# A nanobody against the UPF0235 protein FRD01_16450

Our target is the UPF0235 protein FRD01_16450 from Microvenator marinus, possibly a single domain of it: MSVFEAKDGGTLIRVYAAPRASKEAVIGEFDGMLKVAVKAPPVDGAANKAFEKFLGKKLGSPVTLVSGASGRRKVFWVEMDPEDVAARLA

Our starting design is a nanobody: EVQLVESGGGVVQPGGSLRLSCAASGSISSNYAMAWYRQAPGKQRELVALIGSRGRRLSADSVKGRFTISRVNAKDTVYLQMNSLRPEDTALYYCYMSQSPGGDQDDYWGQGTLVTVSS

In silico complex, binder last:
């Protein structure tokens, strides 16, 4: 599976979640997922919101969690073409 | 700075239809996503459908083919057309908006509108 997948005119972003980190960053790619760190604790609501805000800020467009609310493997959607998403998250 | 007002919830028999509305008002950017979420008793809140400001949309697999999110041009109102309703669609339905003015994502929630599907 690709880290970035075209879906319904936008992009699905496959994330491996790293909550409770000291810094917020895109760490790299792992197993077809983008490893992303946020400071928020791994309480699902807080961490999920932090991932949306972190990715949304990097992309300049709203990012919405679409699956994986309670796990480390999460999928988000953004109304952007995959090429633009990849460029901004590199 | 954004207010979301839902309407259209109610009681309906299985196989019936409902149309939910969510009117957004306030300082709305040109770059947003609007969505419907639902939460049934004892379950986690889940995404039902979302629509971006360019009109691109995504629906959850559980409602694909039955629910359609749409937006009226020149209004900041989204609709959720719910057809072929099932008892498992019974939930409190929330309108949601996310926008990124200046790069920071702001999230807004409505109060919810109850949908009950009972035989």
């Amino acid at each position: 599976m690709s880290v970035f997948e075209a879906k319904d005119g936008g992009t699905l972003i496959r994330v491996y979640a790293a909550p409770r980190a000291s810094k917020e960053a895109v760490i790299g790619e792992f197993d077809g997922m983008l490893k992303v760190a946020v400071k928020a604790p791994p309480v699902d609501g807080a961490a999920n919101k932090a991932f949306e805000k972190f990715l949304g800020k990097k992309l300049g467009s709203p990012v919405t969690l679409v699956s994986g609310a309670s796990g480390r493997r999460k999928v988000f959607w953004v109304e952007m073409d995959p090429e633009d998403v990849a460029a901004r998250l590199a | 700075e954004v207010q979301l007002v839902e309407s259209g919830g109610g009681v309906v028999q299985p196989g019936g239809s409902l149309r939910l509305s969510c009117a957004a008002s306030g300082s709305i950017s040109s770059n947003y996503a609007m969505a419907w979420y639902r939460q049934a008793p004892g379950k986690q809140r889940e995404l039902v459908a979302l629509i971006g400001s360019r009109g691109r949309r995504l629906s959850a697999d559980s409602v694909k083919g039955r629910f359609t999110i749409s937006r009226v041009n020149a209004k900041d109102t989204v609709y959720l057309q719910m057809n072929s309703l099932r008892p498992e669609d019974t939930a409190l339905y929330y309108c949601y908006m996310s926008q990124s003015p200046g790069g920071d994502q702001d999230d807004y929630w409505g109060q919810g509108t109850l949908v009950t599907v009972s035989s």

The site runs from a helix bearing the target's K49, E52, K53, G56 and K57, through the loop from G60 to V63, onto strands carrying T64, V66 and W77. Beyond these lie K7, D8, G9 and E79. The binder's CDR3 faces the helix, CDR1 meets the loop, and CDR2 reaches across W77 to E79. Numbering is sequential along each chain and follows no antibody scheme.

Every structure and effect on binding here is a model's educated guess, and none has been measured. Each trial mutates the binder and is compared with the best design so far, the baseline.

## CDR3 and the loop after the helix

We begin with S100M, in CDR3, where the serine rests against the target's S61. The mutation is predicted to be advantageous and enters the baseline. Methionine reaches the target's G56 and P62 as well, and its long, flexible side chain probably covers surface that serine leaves exposed.

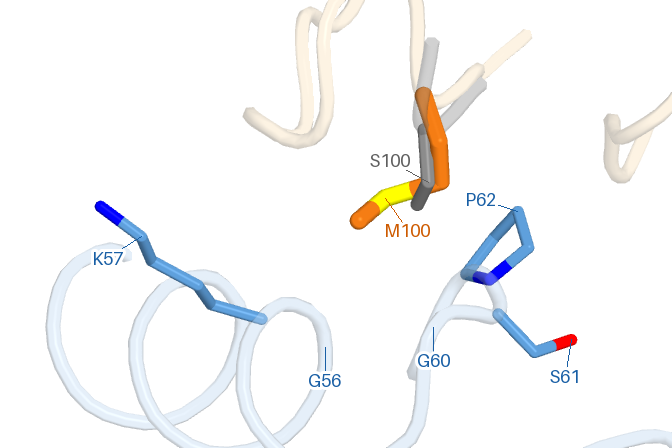
S100M, with the old side chain in gray, the new one in orange, and the target's G56, K57, G60, S61 and P62 in blue. In every panel, a dashed line is a polar contact in that particular model; the text counts only contacts that most of the models share.

Next comes M100L/D107W, replacing that methionine and an aspartate that forms a salt bridge with the target's K49. The pair ranks about level, so the baseline stands. Leucine covers the same patch plus G60, while tryptophan lies against K49 and K53 and hydrogen-bonds to E52. The binder's D104 loses its salt bridge to K57, and its Q105 leaves K53, so gains and losses may cancel.

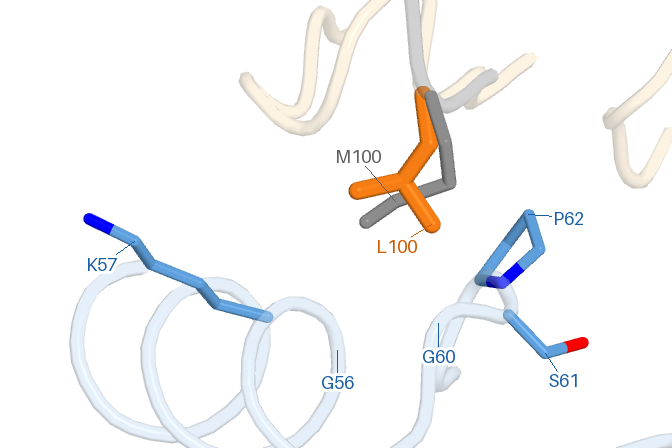
M100L beside the target's G56, K57, G60, S61 and P62.

## Around the rim

R57T changes a CDR2 arginine that only grazes the target's D8. It is predicted to be tolerated, with no gain to keep. Threonine is just as peripheral, suggesting that this side chain contributes little.

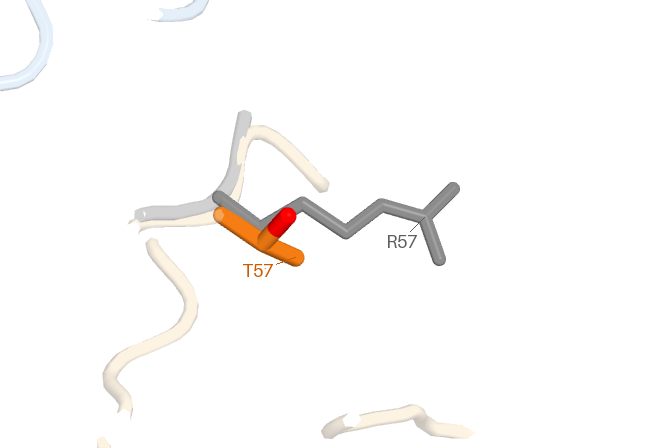
R57T, with no target residue near enough to be drawn.

In CDR1, N31F replaces an asparagine that hydrogen-bonds to the backbone of the target's G60. This is a far poorer predicted binder, and we discard it. The model cannot place it reliably, so there are no new contacts to interpret. Phenylalanine cannot make that hydrogen bond and may be too bulky beside the loop.

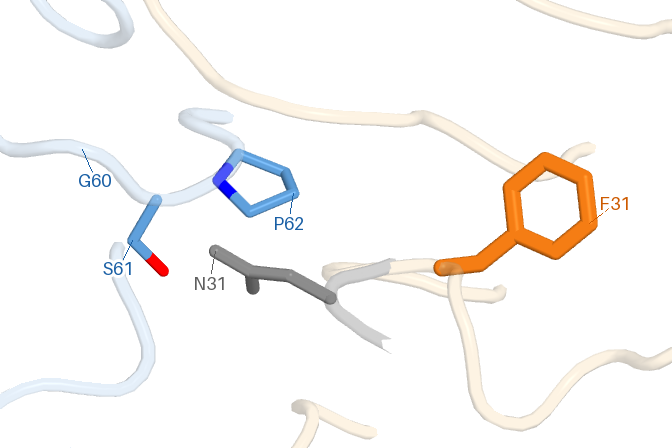
N31F, laid onto the earlier design's pose, with the target's G60, S61 and P62.

Now consider Q99S, at a CDR3 glutamine that brushes the target's P62. The ranking hardly moves, and neither does the baseline. Serine makes no lasting contact, but there was apparently little to lose.

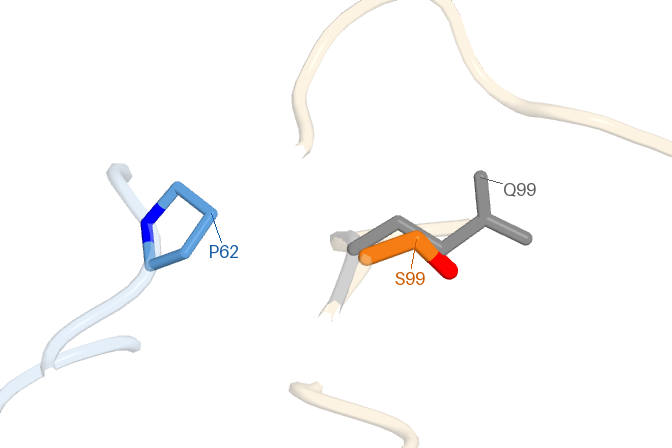
Q99S near the target's P62.

## CDR2 and the strands

R56G/Q105D alters both ends of the interface. The binder's R56 lies against the target's G9, W77 and E79, hydrogen-bonds to the G9 backbone, and bonds to E79 through its own backbone. The binder's Q105 touches K53 and P62 and hydrogen-bonds to the V63 backbone.

The pair is superior by the score and becomes the baseline. Glycine keeps just the backbone bond to E79, while aspartate stays against K53 and forms a salt bridge with K49. The binder also gains hydrogen bonds from N31 to S61, from Y96 to K49, and between the backbones of its R57 and the target's D8, although L58 leaves K7. Glycine may let CDR2 settle more comfortably, but this trial alone cannot divide the credit.

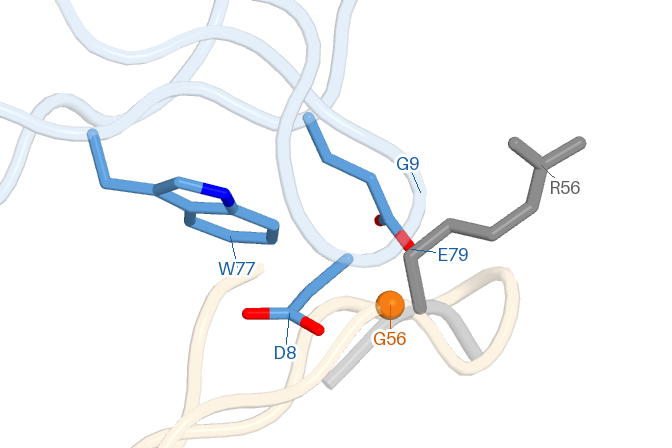
R56G with the target's D8, G9, W77 and E79.

In S53D/R54L, both original residues hydrogen-bond through their backbones to the target's E79. The arginine also lies against E79 and bonds to its backbone. The change is expected to hurt and is dropped. The binder's backbone bonds survive and its L58 regains K7, but leucine loses the arginine's extra bond. Removing a positive charge and adding a negative one beside a glutamate is a plausible cause, though either mutation could be responsible.

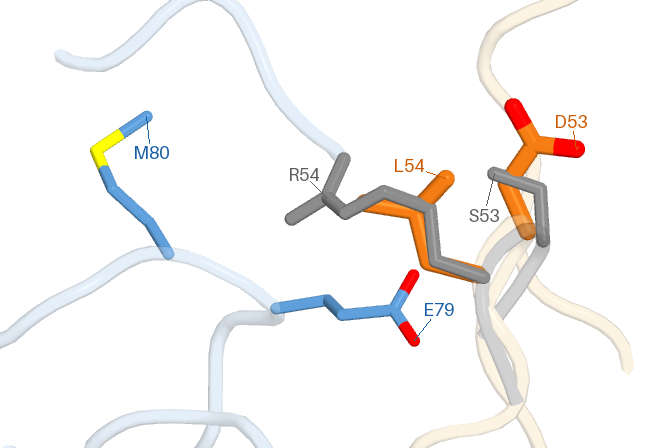
S53D/R54L beside the target's E79 and M80.

L50F/S98A changes a leucine seated on the target's T64 and W77, and a serine at the fringe of P62. It ranks far lower, so we keep neither. Phenylalanine touches the same residues as leucine, and alanine sits against P62. Elsewhere, the binder's N31 loses S61, framework L47 loses V66, and D105 loses its salt bridge. Such scattered losses suggest that the larger ring shifts the binder, although alanine's part is unresolved.

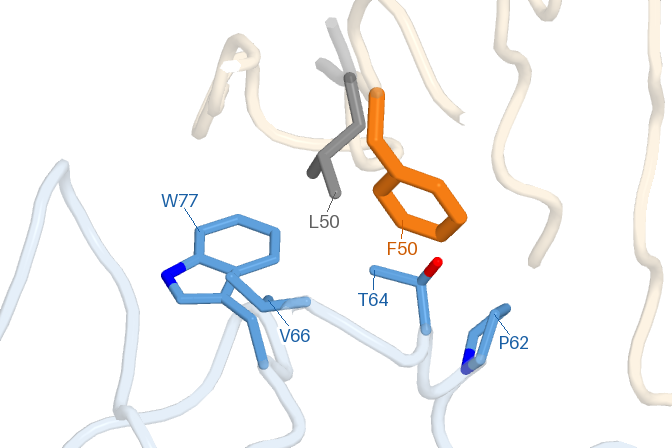
L50F among the target's P62, T64, V66 and W77.

## Along the helix and the outer edges

Y32F/Y96E replaces a tyrosine that skims the target's P62 and E79, and another that hydrogen-bonds to K49. The result is an equally good predicted binder, leaving the baseline in place. Phenylalanine still skims P62, and glutamate hardly reaches K49. The binder's D105 loses its salt bridge, and its D107 sits near the like-charged E52. The polar contacts around K49 seem negotiable.

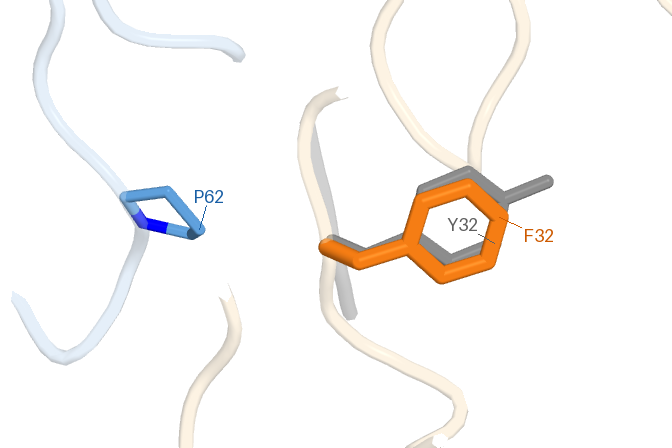
Y32F near the target's P62.

D105Q restores the original glutamine where aspartate pairs with the target's K49 and touches K53. It is neither superior nor inferior by the score, and the baseline keeps aspartate. Glutamine returns to P62 and the V63 backbone, while the binder's D107 lies against K49, close to E52. The two arrangements look interchangeable, which points to R56G as the source of the earlier gain.

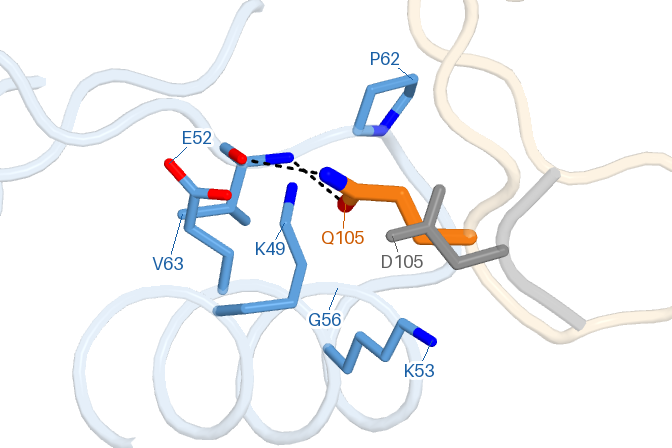
D105Q with the target's K49, E52, K53, G56, P62 and V63.

With G55R/D104S, we change a glycine whose backbone bonds to the target's E79 and an aspartate paired with K57. The combination is predicted to be tolerated, and the baseline holds. Arginine preserves the backbone bond, while serine finds no stable partner. The binder's M100 picks up G60, and its D105 lets go of K49 and K53. These salt bridges may be worth little because water competes for exposed charges.

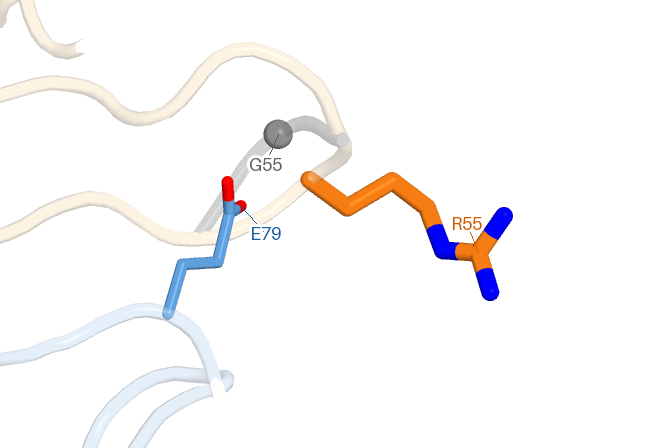
G55R beside the target's E79.

S98Y/D107H replaces the serine bordering the target's P62 and the aspartate paired with K49. This design ranks lower and is set aside. Tyrosine presses against P62, histidine makes no consistent contact, and the binder loses both the N31 bond to S61 and the D105 salt bridge. Crowding at P62 or the weakened pairing with K49 could contribute.

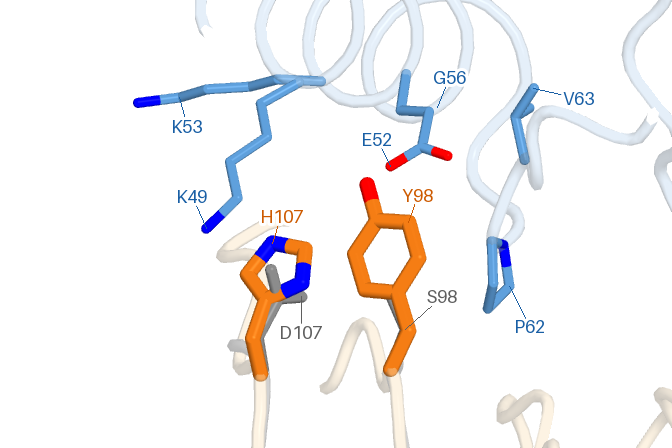
S98Y/D107H with the target's K49, E52, K53, G56, P62 and V63.

Y96N revisits the tyrosine that hydrogen-bonds to the target's K49. It is expected neither to help nor to hurt, and is not retained. Asparagine loses the contact, and the binder's D105 leaves K53, but its L47 gains T64 and its G103 backbone bonds to K53. Again, the tyrosine's bond appears dispensable.

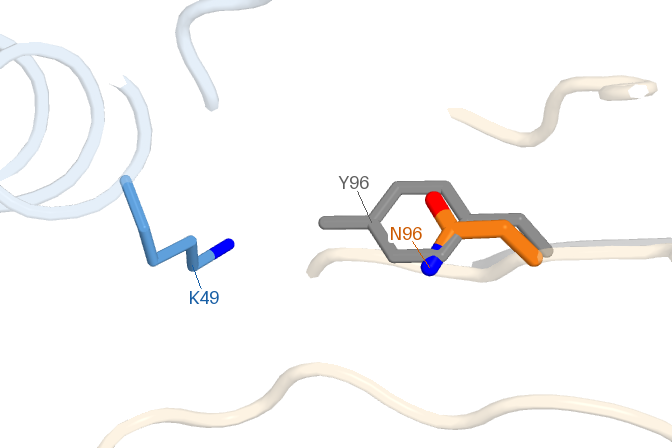
Y96N near the target's K49.

## Around W77 and its neighbors

G52P/G55R changes two CDR2 glycines. The first lightly touches the target's W77 and E79, and the second makes a backbone bond to E79. The pair is predicted to be severely damaging and is rejected. Proline contacts W77 and E79, arginine keeps the backbone bond and adds a salt bridge to D81, and the binder's L47 gains T64. However, the binder's S53 and G56 lose their backbone bonds to E79, and N31 loses S61. Since G55R was tolerated in another pairing, the likelier culprit is proline, whose rigid ring may distort the turn.

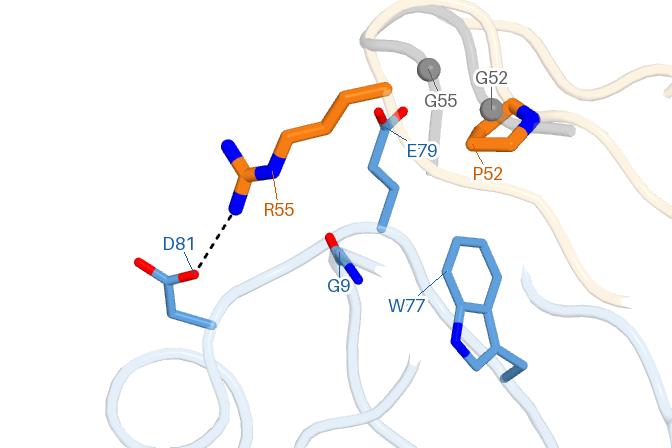
G52P/G55R with the target's G9, W77, E79 and D81.

A33I/D105Q combines a change in CDR1, where alanine rests on the target's P62, with removal of the aspartate contacting K49 and K53. This is a better predicted binder, and both mutations enter the baseline. Isoleucine spans P62, V63 and W77, while glutamine regains P62 and the V63 backbone. The binder's N31 loses its bond to G60, Y96 loses its bond to K49, and D107 sits near E52. Because D105Q alone made little difference, the gain probably comes from isoleucine filling a hydrophobic space between loop and strand.

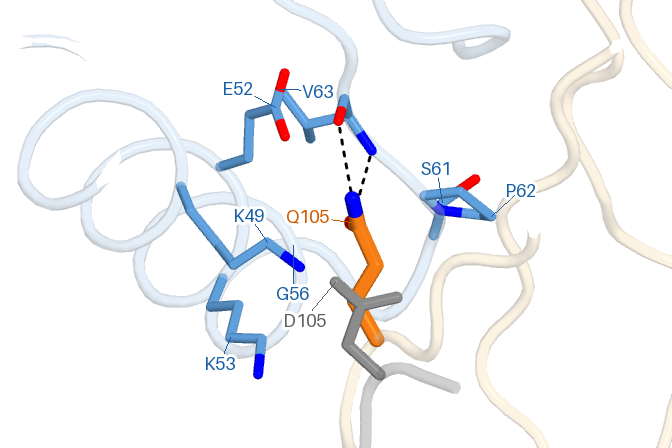
D105Q among the target's K49, E52, K53, G56, S61, P62 and V63.

L50R/D107F replaces the leucine on the target's T64 and W77, and the aspartate that pairs with K49 near E52. It is far inferior by the score and is not kept. Arginine stays on W77 and forms a salt bridge with D8, but leaves T64, which the binder's I33 now touches. Phenylalanine lies along K49, E52 and K53, and the binder's L58 loses W77. An aromatic residue at 107 was tolerated alongside M100L, so suspicion falls mainly on putting a long, charged side chain into the hydrophobic center.

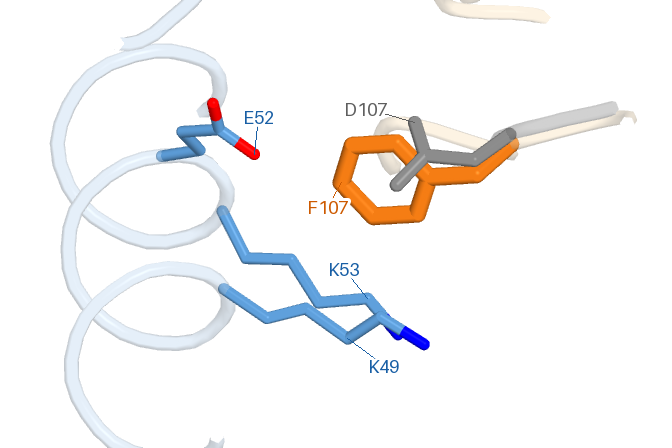
D107F against the target's K49, E52 and K53.

We return to R57T, now that the arginine's backbone hydrogen-bonds to the backbone of the target's D8. The variant ranks about the same, and the baseline is unchanged. Threonine makes the same bond, as we would expect of a contact that needs no particular side chain.

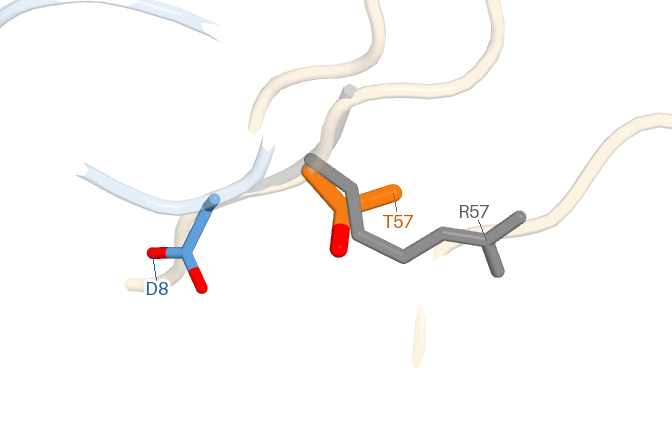
R57T beside the target's D8.

## The interface as a whole

The best design carries A33I/R56G/S100M, with position 105 back at glutamine. It ranks far higher than the start, and its interface is predicted with confidence.

Here is its sequence: EVQLVESGGGVVQPGGSLRLSCAASGSISSNYIMAWYRQAPGKQRELVALIGSRGGRLSADSVKGRFTISRVNAKDTVYLQMNSLRPEDTALYYCYMSQMPGGDQDDYWGQGTLVTVSS

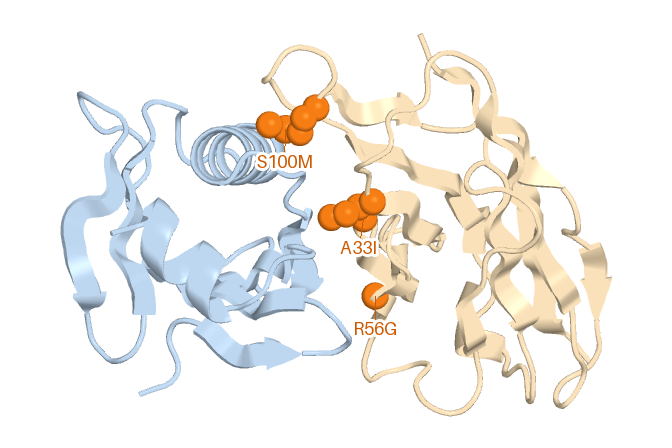
The whole final complex, with the target in pale blue, the binder in pale orange, and side chains that differ from the start as orange spheres.

So what does this target want? The predictions favor moderately sized hydrophobic side chains across its middle: isoleucine at binder position 33 against P62, V63 and W77, leucine at 50 against T64 and W77, and methionine, or perhaps leucine, at 100 over the target's G56 to P62. The binder's L47 and L58 extend this surface onto V66 and W77.

They also favor a CDR2 turn that offers its backbone to the target's E79 and D8, with glycine at 52 and 56 and with S53 and R54 retained. In CDR1, the small, polar N31 suits the loop around S61. Binder positions 57, 96, 99, 104 and 105 look more permissive, and extra salt bridges are no guarantee of a higher rank.

The predictions argue against phenylalanine at 31 and, less directly because these mutations came in pairs, against an aromatic or charged residue at 50, proline at 52, a more negative turn beside the target's E79, and the S98Y/D107H combination.